A nanobody against a Haemophilus DUF551 protein

Our target is a DUF551 domain-containing protein from Haemophilus, or possibly one domain of it.

Target sequence: MSENNGWIKYDSCPPSEDGFFIAYCPEYDIPVNVAFYCADLCGFTEFTDDEVTHWQPLPQPPEE

Starting nanobody: QVQLQESGGGLVQPGGSLRLSCAASGTSISLYDHGWYRQAPGKERELVASIASNGLIKYAESVEGRFTISRDNVKNTLYLQMNSLKPEDTAMYYCRDFMSNSWGQGTQVTVSS

Computed backbone of the complex, before any changes:
């Protein structure tokens, strides 16, 4: 378990495949963002790489 | 419910230009992220260009400087202007809505001498 509340450092361990993830962008007023990571671009579509410092997977949906 | 329809492909000589269009319904070109992909024979589909809802644009290295992605929010249409075309650009071109993971039918671009 990560001591960093589940955050993974983006520059050293980016996502390995396409998908929606939680991106941490500390220069934004609301720094926690759901965004699409595109493996072909090696980057999130909404952010430049220097804007993203950390990421984590989306939480599992609630159980019903 | 998201529908995407590409058009504008064709046969062109090397160095030529084409403009692809992707008409969208059930999504908003301005409010959601979209992109152009291509698939050449015997290869995997690859991203060519993306435009995010916030306007950030990204290109694959192989097309940077030659291709331009844009959008018309009134017509709800995504565009790809392709200049200085090369034989290696020959592929089926698809538009994609990332949120719904929806794809169009594709439009063929063939660059041959």
């Amino acid at each position: 378990m990560s001591e960093n509340n589940g955050w993974i450092k983006y520059d050293s361990c980016p996502p390995s495949e396409d998908g929606f993830f939680i991106a941490y962008c500390p220069e934004y007023d609301i720094p926690v963002n759901v965004a699409f990571y595109c493996a072909d671009l090696c980057g999130f579509t909404e952010f430049t790489d220097d804007e993203v410092t950390h990421w984590q997977p989306l939480p599992q949906p609630p159980e019903e | 419910q998201v529908q995407l329809q590409e058009s504008g492909g064709g046969l062109v000589q090397p160095g030529g230009s084409l403009r692809l269009s992707c008409a969208a319904s059930g999504t908003s070109i301005s409010l959601y992220d979209h992109g152009w992909y291509r698939q050449a024979p015997g290869k995997e589909r690859e991203l060519v260009a993306s435009i995010a809802s916030n306007g950030l644009i990204k290109y694959a290295e192989s097309v940077e400087g030659r291709f331009t992605i844009s959008r018309d929010n009134v017509k709800n249409t995504l565009y790809l202007q392709m200049n200085s075309l090369k034989p290696e650009d020959t592929a089926m071109y698809y538009c994609r809505d990332f949120m719904s993971n929806s794809w169009g039918q594709g439009t063929q671009v063939t660059v041959s001498s």

The site combines aromatic strand residues, including Phe20 and Phe36, a helical patch at Asp40 and Leu41, and a loop running from Thr45 to Thr48. Numbering is sequential along each chain and follows no antibody scheme. Every structure here is computed, and every outcome comes from comparing predicted interfaces, with nothing measured. Each trial modifies the working design, the best one so far.

1. We begin with A52P in CDR2, where the binder's Ala52 rests against the target's Glu46. Predicted binding is weaker, and we keep alanine. The variant has no reliable placement on the target, so we can only suspect that proline's ring fits poorly here.

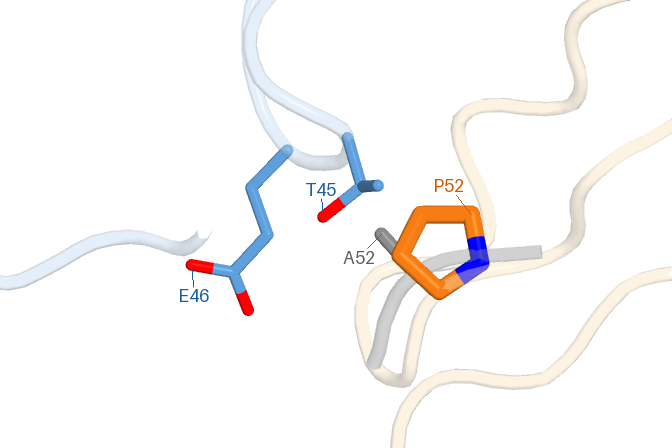
A52P beside the target's Thr45 and Glu46, with the old side chain gray, the new one orange and target residues blue. In every panel, a dashed line is a polar contact in that particular model; the description keeps to bonds found in a majority of the models.

2. Next door, S53P replaces a serine hydrogen-bonded to the target's Glu46. Predicted affinity is essentially unchanged, so serine stays. Proline lies against Glu46, while the hydrogen bond to the target's Asp40 passes from the binder's Leu47 backbone to its Tyr37. Gains and losses may simply cancel.

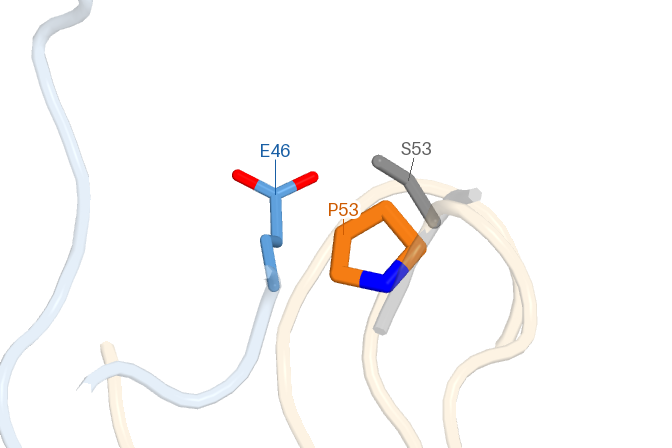
S53P with the target's Glu46.

3. K58L changes a CDR2 lysine that leans on the target's Leu41 and hydrogen-bonds to the backbone at Phe44 and Phe47. The calculation disfavors it, and lysine remains. No dependable complex emerges, perhaps because leucine's side chain cannot donate hydrogen bonds.

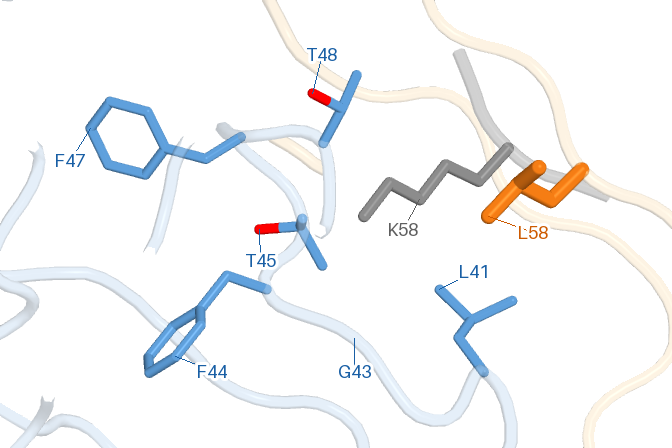
K58L among the target's Leu41, Phe44 and Phe47.

4. In CDR1 we try D33P. The binder's Asp33 hydrogen-bonds to the target's Thr45 and lies near the like-charged Glu46. The variant is a better predicted binder and becomes the working design. Proline nestles against Phe36 and Thr45, so the gain plausibly combines nonpolar contact with relief of repulsion. Elsewhere, the binder's Tyr37 takes over the hydrogen bond to the target's Asp40, Ala52 meets Thr45, and Ser53 loses its bond to Glu46.

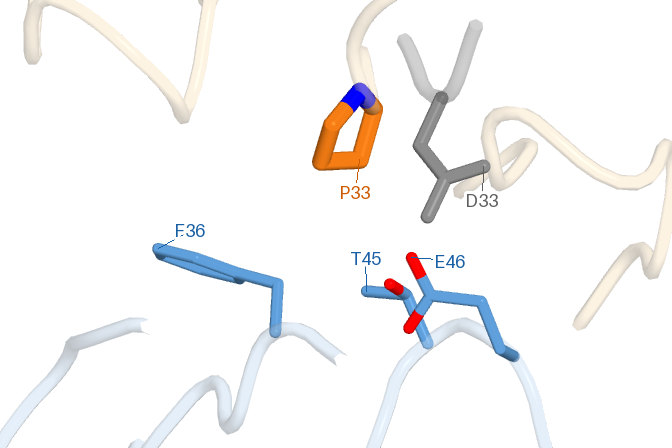
D33P with the target's Phe36, Thr45 and Glu46.

5. L56I rearranges a CDR2 side chain that lies on the target's Glu46 and Phe47. Predicted affinity is lower, so we retain leucine. Isoleucine keeps only the Glu46 contact, and a salt bridge from the binder's Arg96 to the target's Asp40 disappears. Branching nearer the backbone may limit its reach.

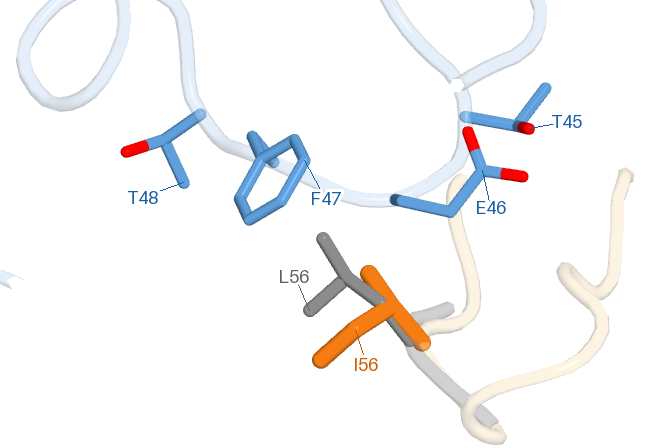
L56I near the target's Glu46 and Phe47.

6. K58M returns to the lysine touching the target's Leu41 and the backbone of Phe44 and Phe47. Predicted binding is much weaker, and the substitution is dropped. The binding geometry becomes uncertain. Methionine is long and flexible like lysine, which suggests that the missing amino group matters.

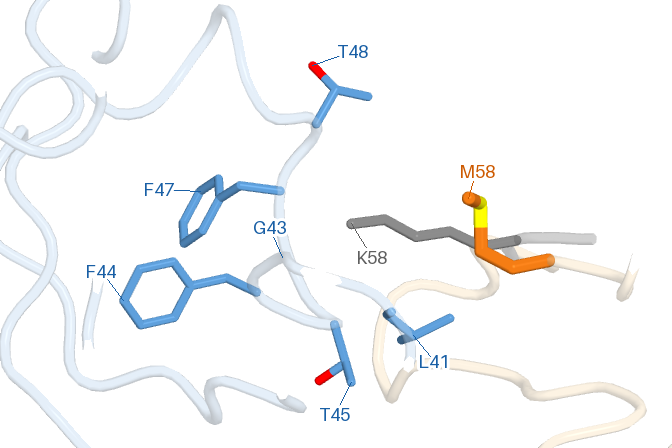
K58M with the target's Leu41, Phe44 and Phe47.

7. With S53R we enlarge a serine that now only grazes the target's Glu46. This is a poorer predicted binder, and we set it aside. Despite its opposite charge, arginine also just brushes Glu46 and forms no salt bridge. The contacts do not explain the decline.

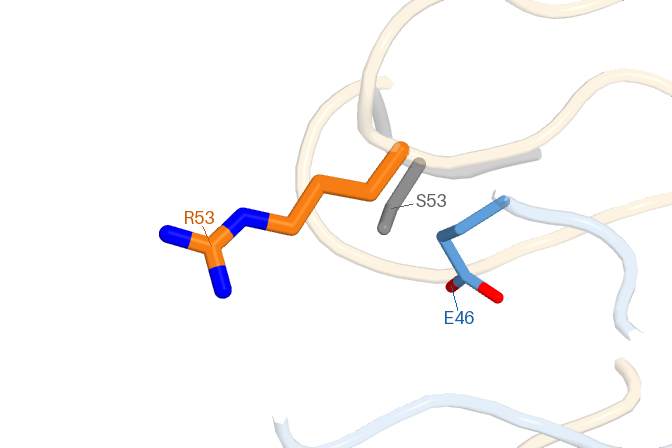
S53R next to the target's Glu46.

8. K58I puts isoleucine in place of the lysine that spans the target's Leu41 and the Phe44 and Phe47 backbone. The calculation strongly disfavors it, so Lys58 stays. Again the nanobody cannot be placed with confidence. Leucine, methionine and isoleucine differ in shape but all lack a charged donor, the likeliest common cause.

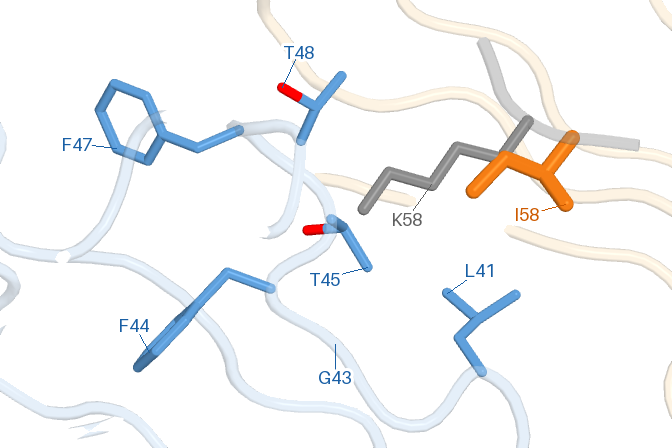
K58I alongside the target's Leu41, Phe44 and Phe47.

9. A52Y introduces an aromatic ring where alanine contacts the target's Thr45 and Glu46. Predicted affinity is far lower, and we keep alanine. There is no trustworthy pose to inspect, but tyrosine probably crowds a spot where a methyl group already reaches the target.

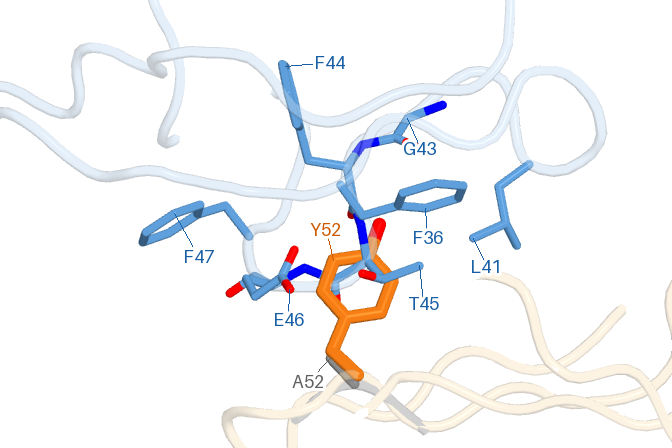
A52Y laid onto the working design's pose, near the target's Phe36, Thr45 and Glu46.

10. S50D alters a CDR2 serine in only glancing contact with the target's Leu41. Predicted binding weakens, and the working design stands. Aspartate presses on Leu41 while the binder's Lys58 loses touch with it, although Ser53 regains its hydrogen bond to Glu46. A carboxylate likely sits badly against this nonpolar residue on an already acidic target.

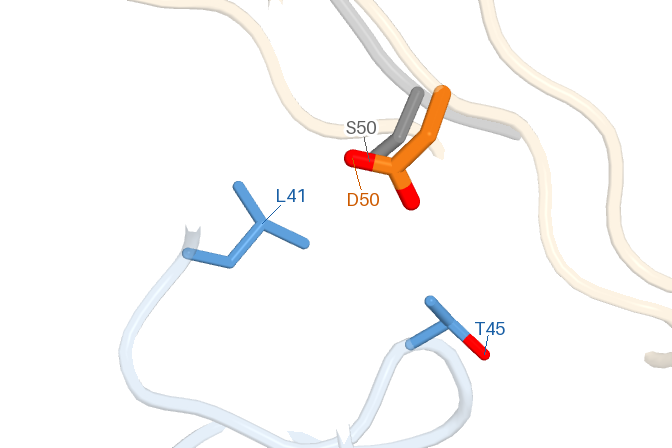
S50D with the target's Leu41 and Thr45.

11. L56R replaces the leucine lying on the target's Glu46 and Phe47. It is favored by the calculation, and we carry it forward with Pro33. Arginine gives up Phe47 but still rests on Glu46, and adds a hydrogen bond to Tyr28 and a salt bridge to Glu51. Its long, charged side chain appears to reach polar partners that neither leucine nor isoleucine can use.

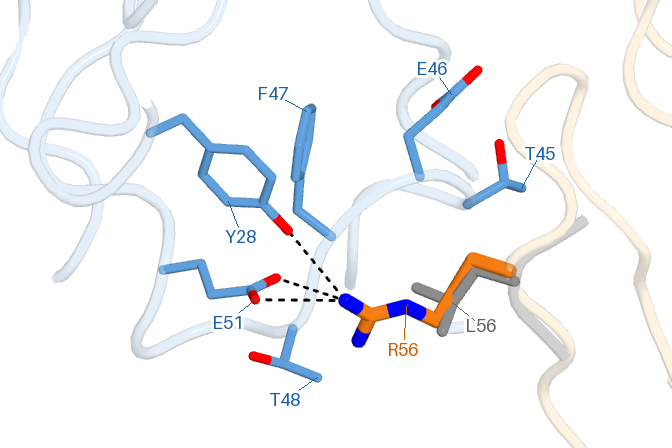
L56R among the target's Tyr28, Glu46, Phe47 and Glu51.

12. Over in CDR3, M99L changes a methionine set against the target's Phe20. Predicted binding holds about level, and we keep methionine. Leucine makes the same contact, so either nonpolar side chain seems adequate for this ring.

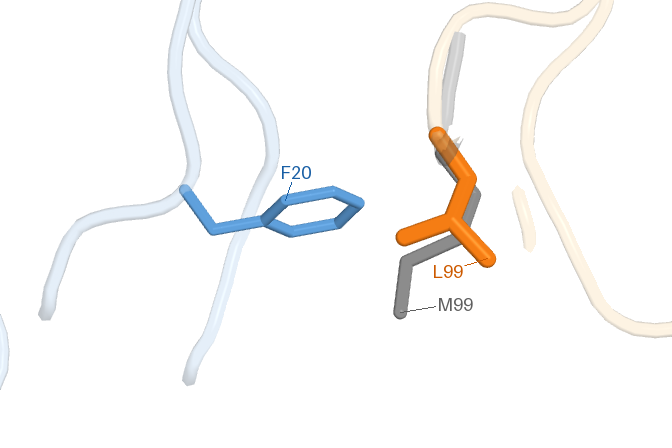
M99L with the target's Phe20.

13. N54L concerns a CDR2 asparagine that touches the target's Glu46 and hydrogen-bonds to its backbone. The result is a far poorer predicted binder, which we discard. Its position on the target is unresolved. Leucine is similar in size, so losing the amide's hydrogen bond is a reasonable explanation.

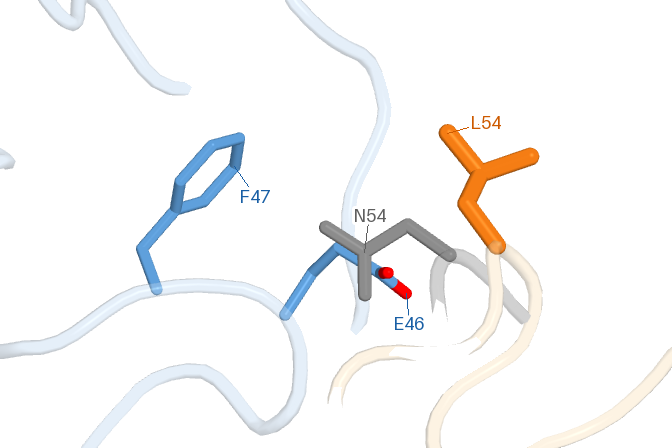
N54L beside the target's Glu46 and Phe47.

14. A52S adds a hydroxyl to the alanine against the target's Thr45 and Glu46. Predicted affinity falls sharply, and alanine remains. No convincing arrangement is found. Taken with proline and tyrosine, this suggests a snug spot that accepts neither extra bulk nor a polar group.

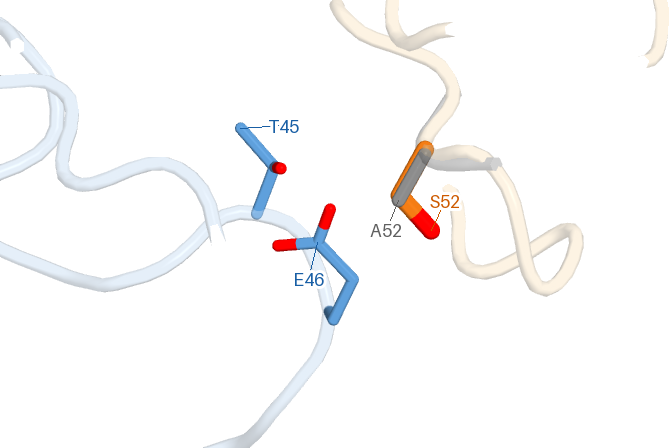
A52S with the target's Thr45 and Glu46.

15. Now comes S53L, at the serine that skims the target's Glu46. The calculation disfavors the variant, and serine is retained. Leucine contacts Glu46 and hydrogen-bonds to it through its own backbone, and the binder's Lys58 picks up Thr45. However, Pro33 leaves the target's Phe36, and Tyr37 leaves Asp40. Those more distant losses may outweigh the local gain.

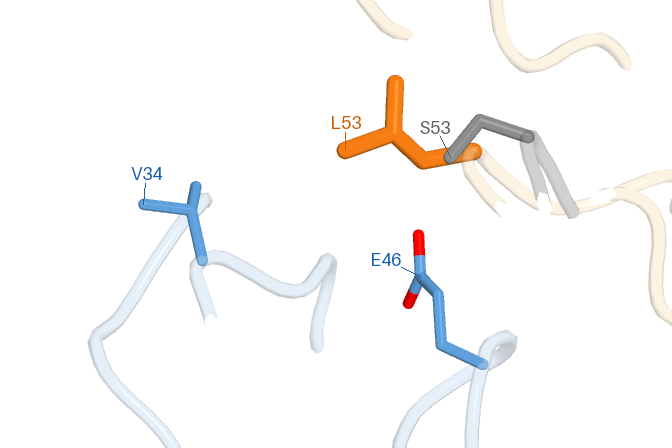
S53L with the target's Val34 and Glu46.

16. S50T adds a methyl group to a serine that scarcely reaches the target's Leu41 and Thr45. Predicted binding is stronger, and threonine joins the working design. It sits against both residues, and the binder's Leu47 gains contact with the target's Asp40. Threonine seems to fill a small gap without bringing aspartate's charge.

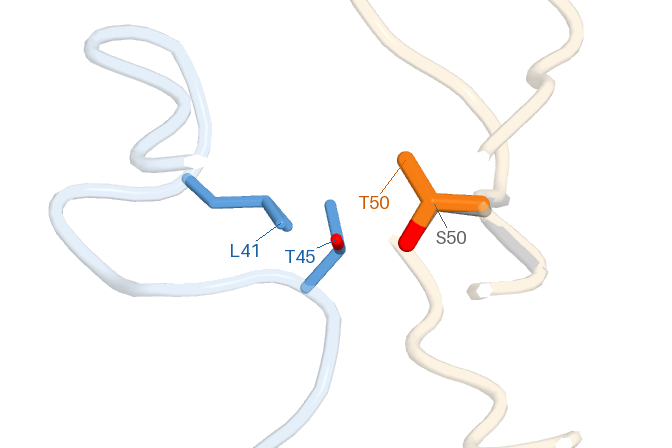
S50T with the target's Leu41 and Thr45.

The best design overall carries D33P/S50T/L56R. It is a much better predicted binder than the starting nanobody, though its modelled interface is only moderately confident.

Final sequence: QVQLQESGGGLVQPGGSLRLSCAASGTSISLYPHGWYRQAPGKERELVATIASNGRIKYAESVEGRFTISRDNVKNTLYLQMNSLKPEDTAMYYCRDFMSNSWGQGTQVTVSS

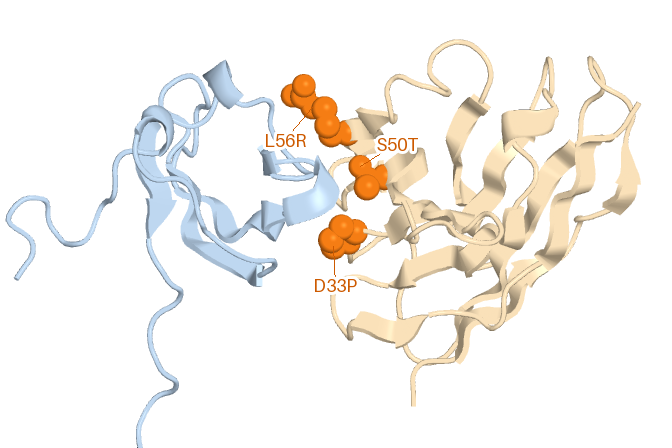
The whole final complex, with the target pale blue, the binder pale orange and the substituted side chains as orange spheres.

So what does this target want? The predictions favor a close fit of CDR2 along the target's loop around Glu46. On the binder, that means Lys58 and Asn54 to hydrogen-bond with the target's backbone, Ala52 as a tiny nonpolar contact, and Arg56 to reach Tyr28 and Glu51. They also favor compact, uncharged side chains beside the target's Thr45: Pro33, which also meets Phe20 and Phe36, and Thr50, which also meets Leu41.

Around these, the binder's position 99 covers the target's Phe20 about equally well with methionine or leucine. The binder's Tyr37 and Leu47 contact Asp40, Arg96 pairs with Asp18, and Phe98 lies on Phe36 and Cys38, but none of those binder positions was varied.

The calculations argue against aspartate at binder positions 33 and 50, nonpolar replacements at 54 and 58, isoleucine at 56, and anything larger than alanine at 52. At 53, serine or proline is tolerated, while the longer arginine and leucine are best avoided.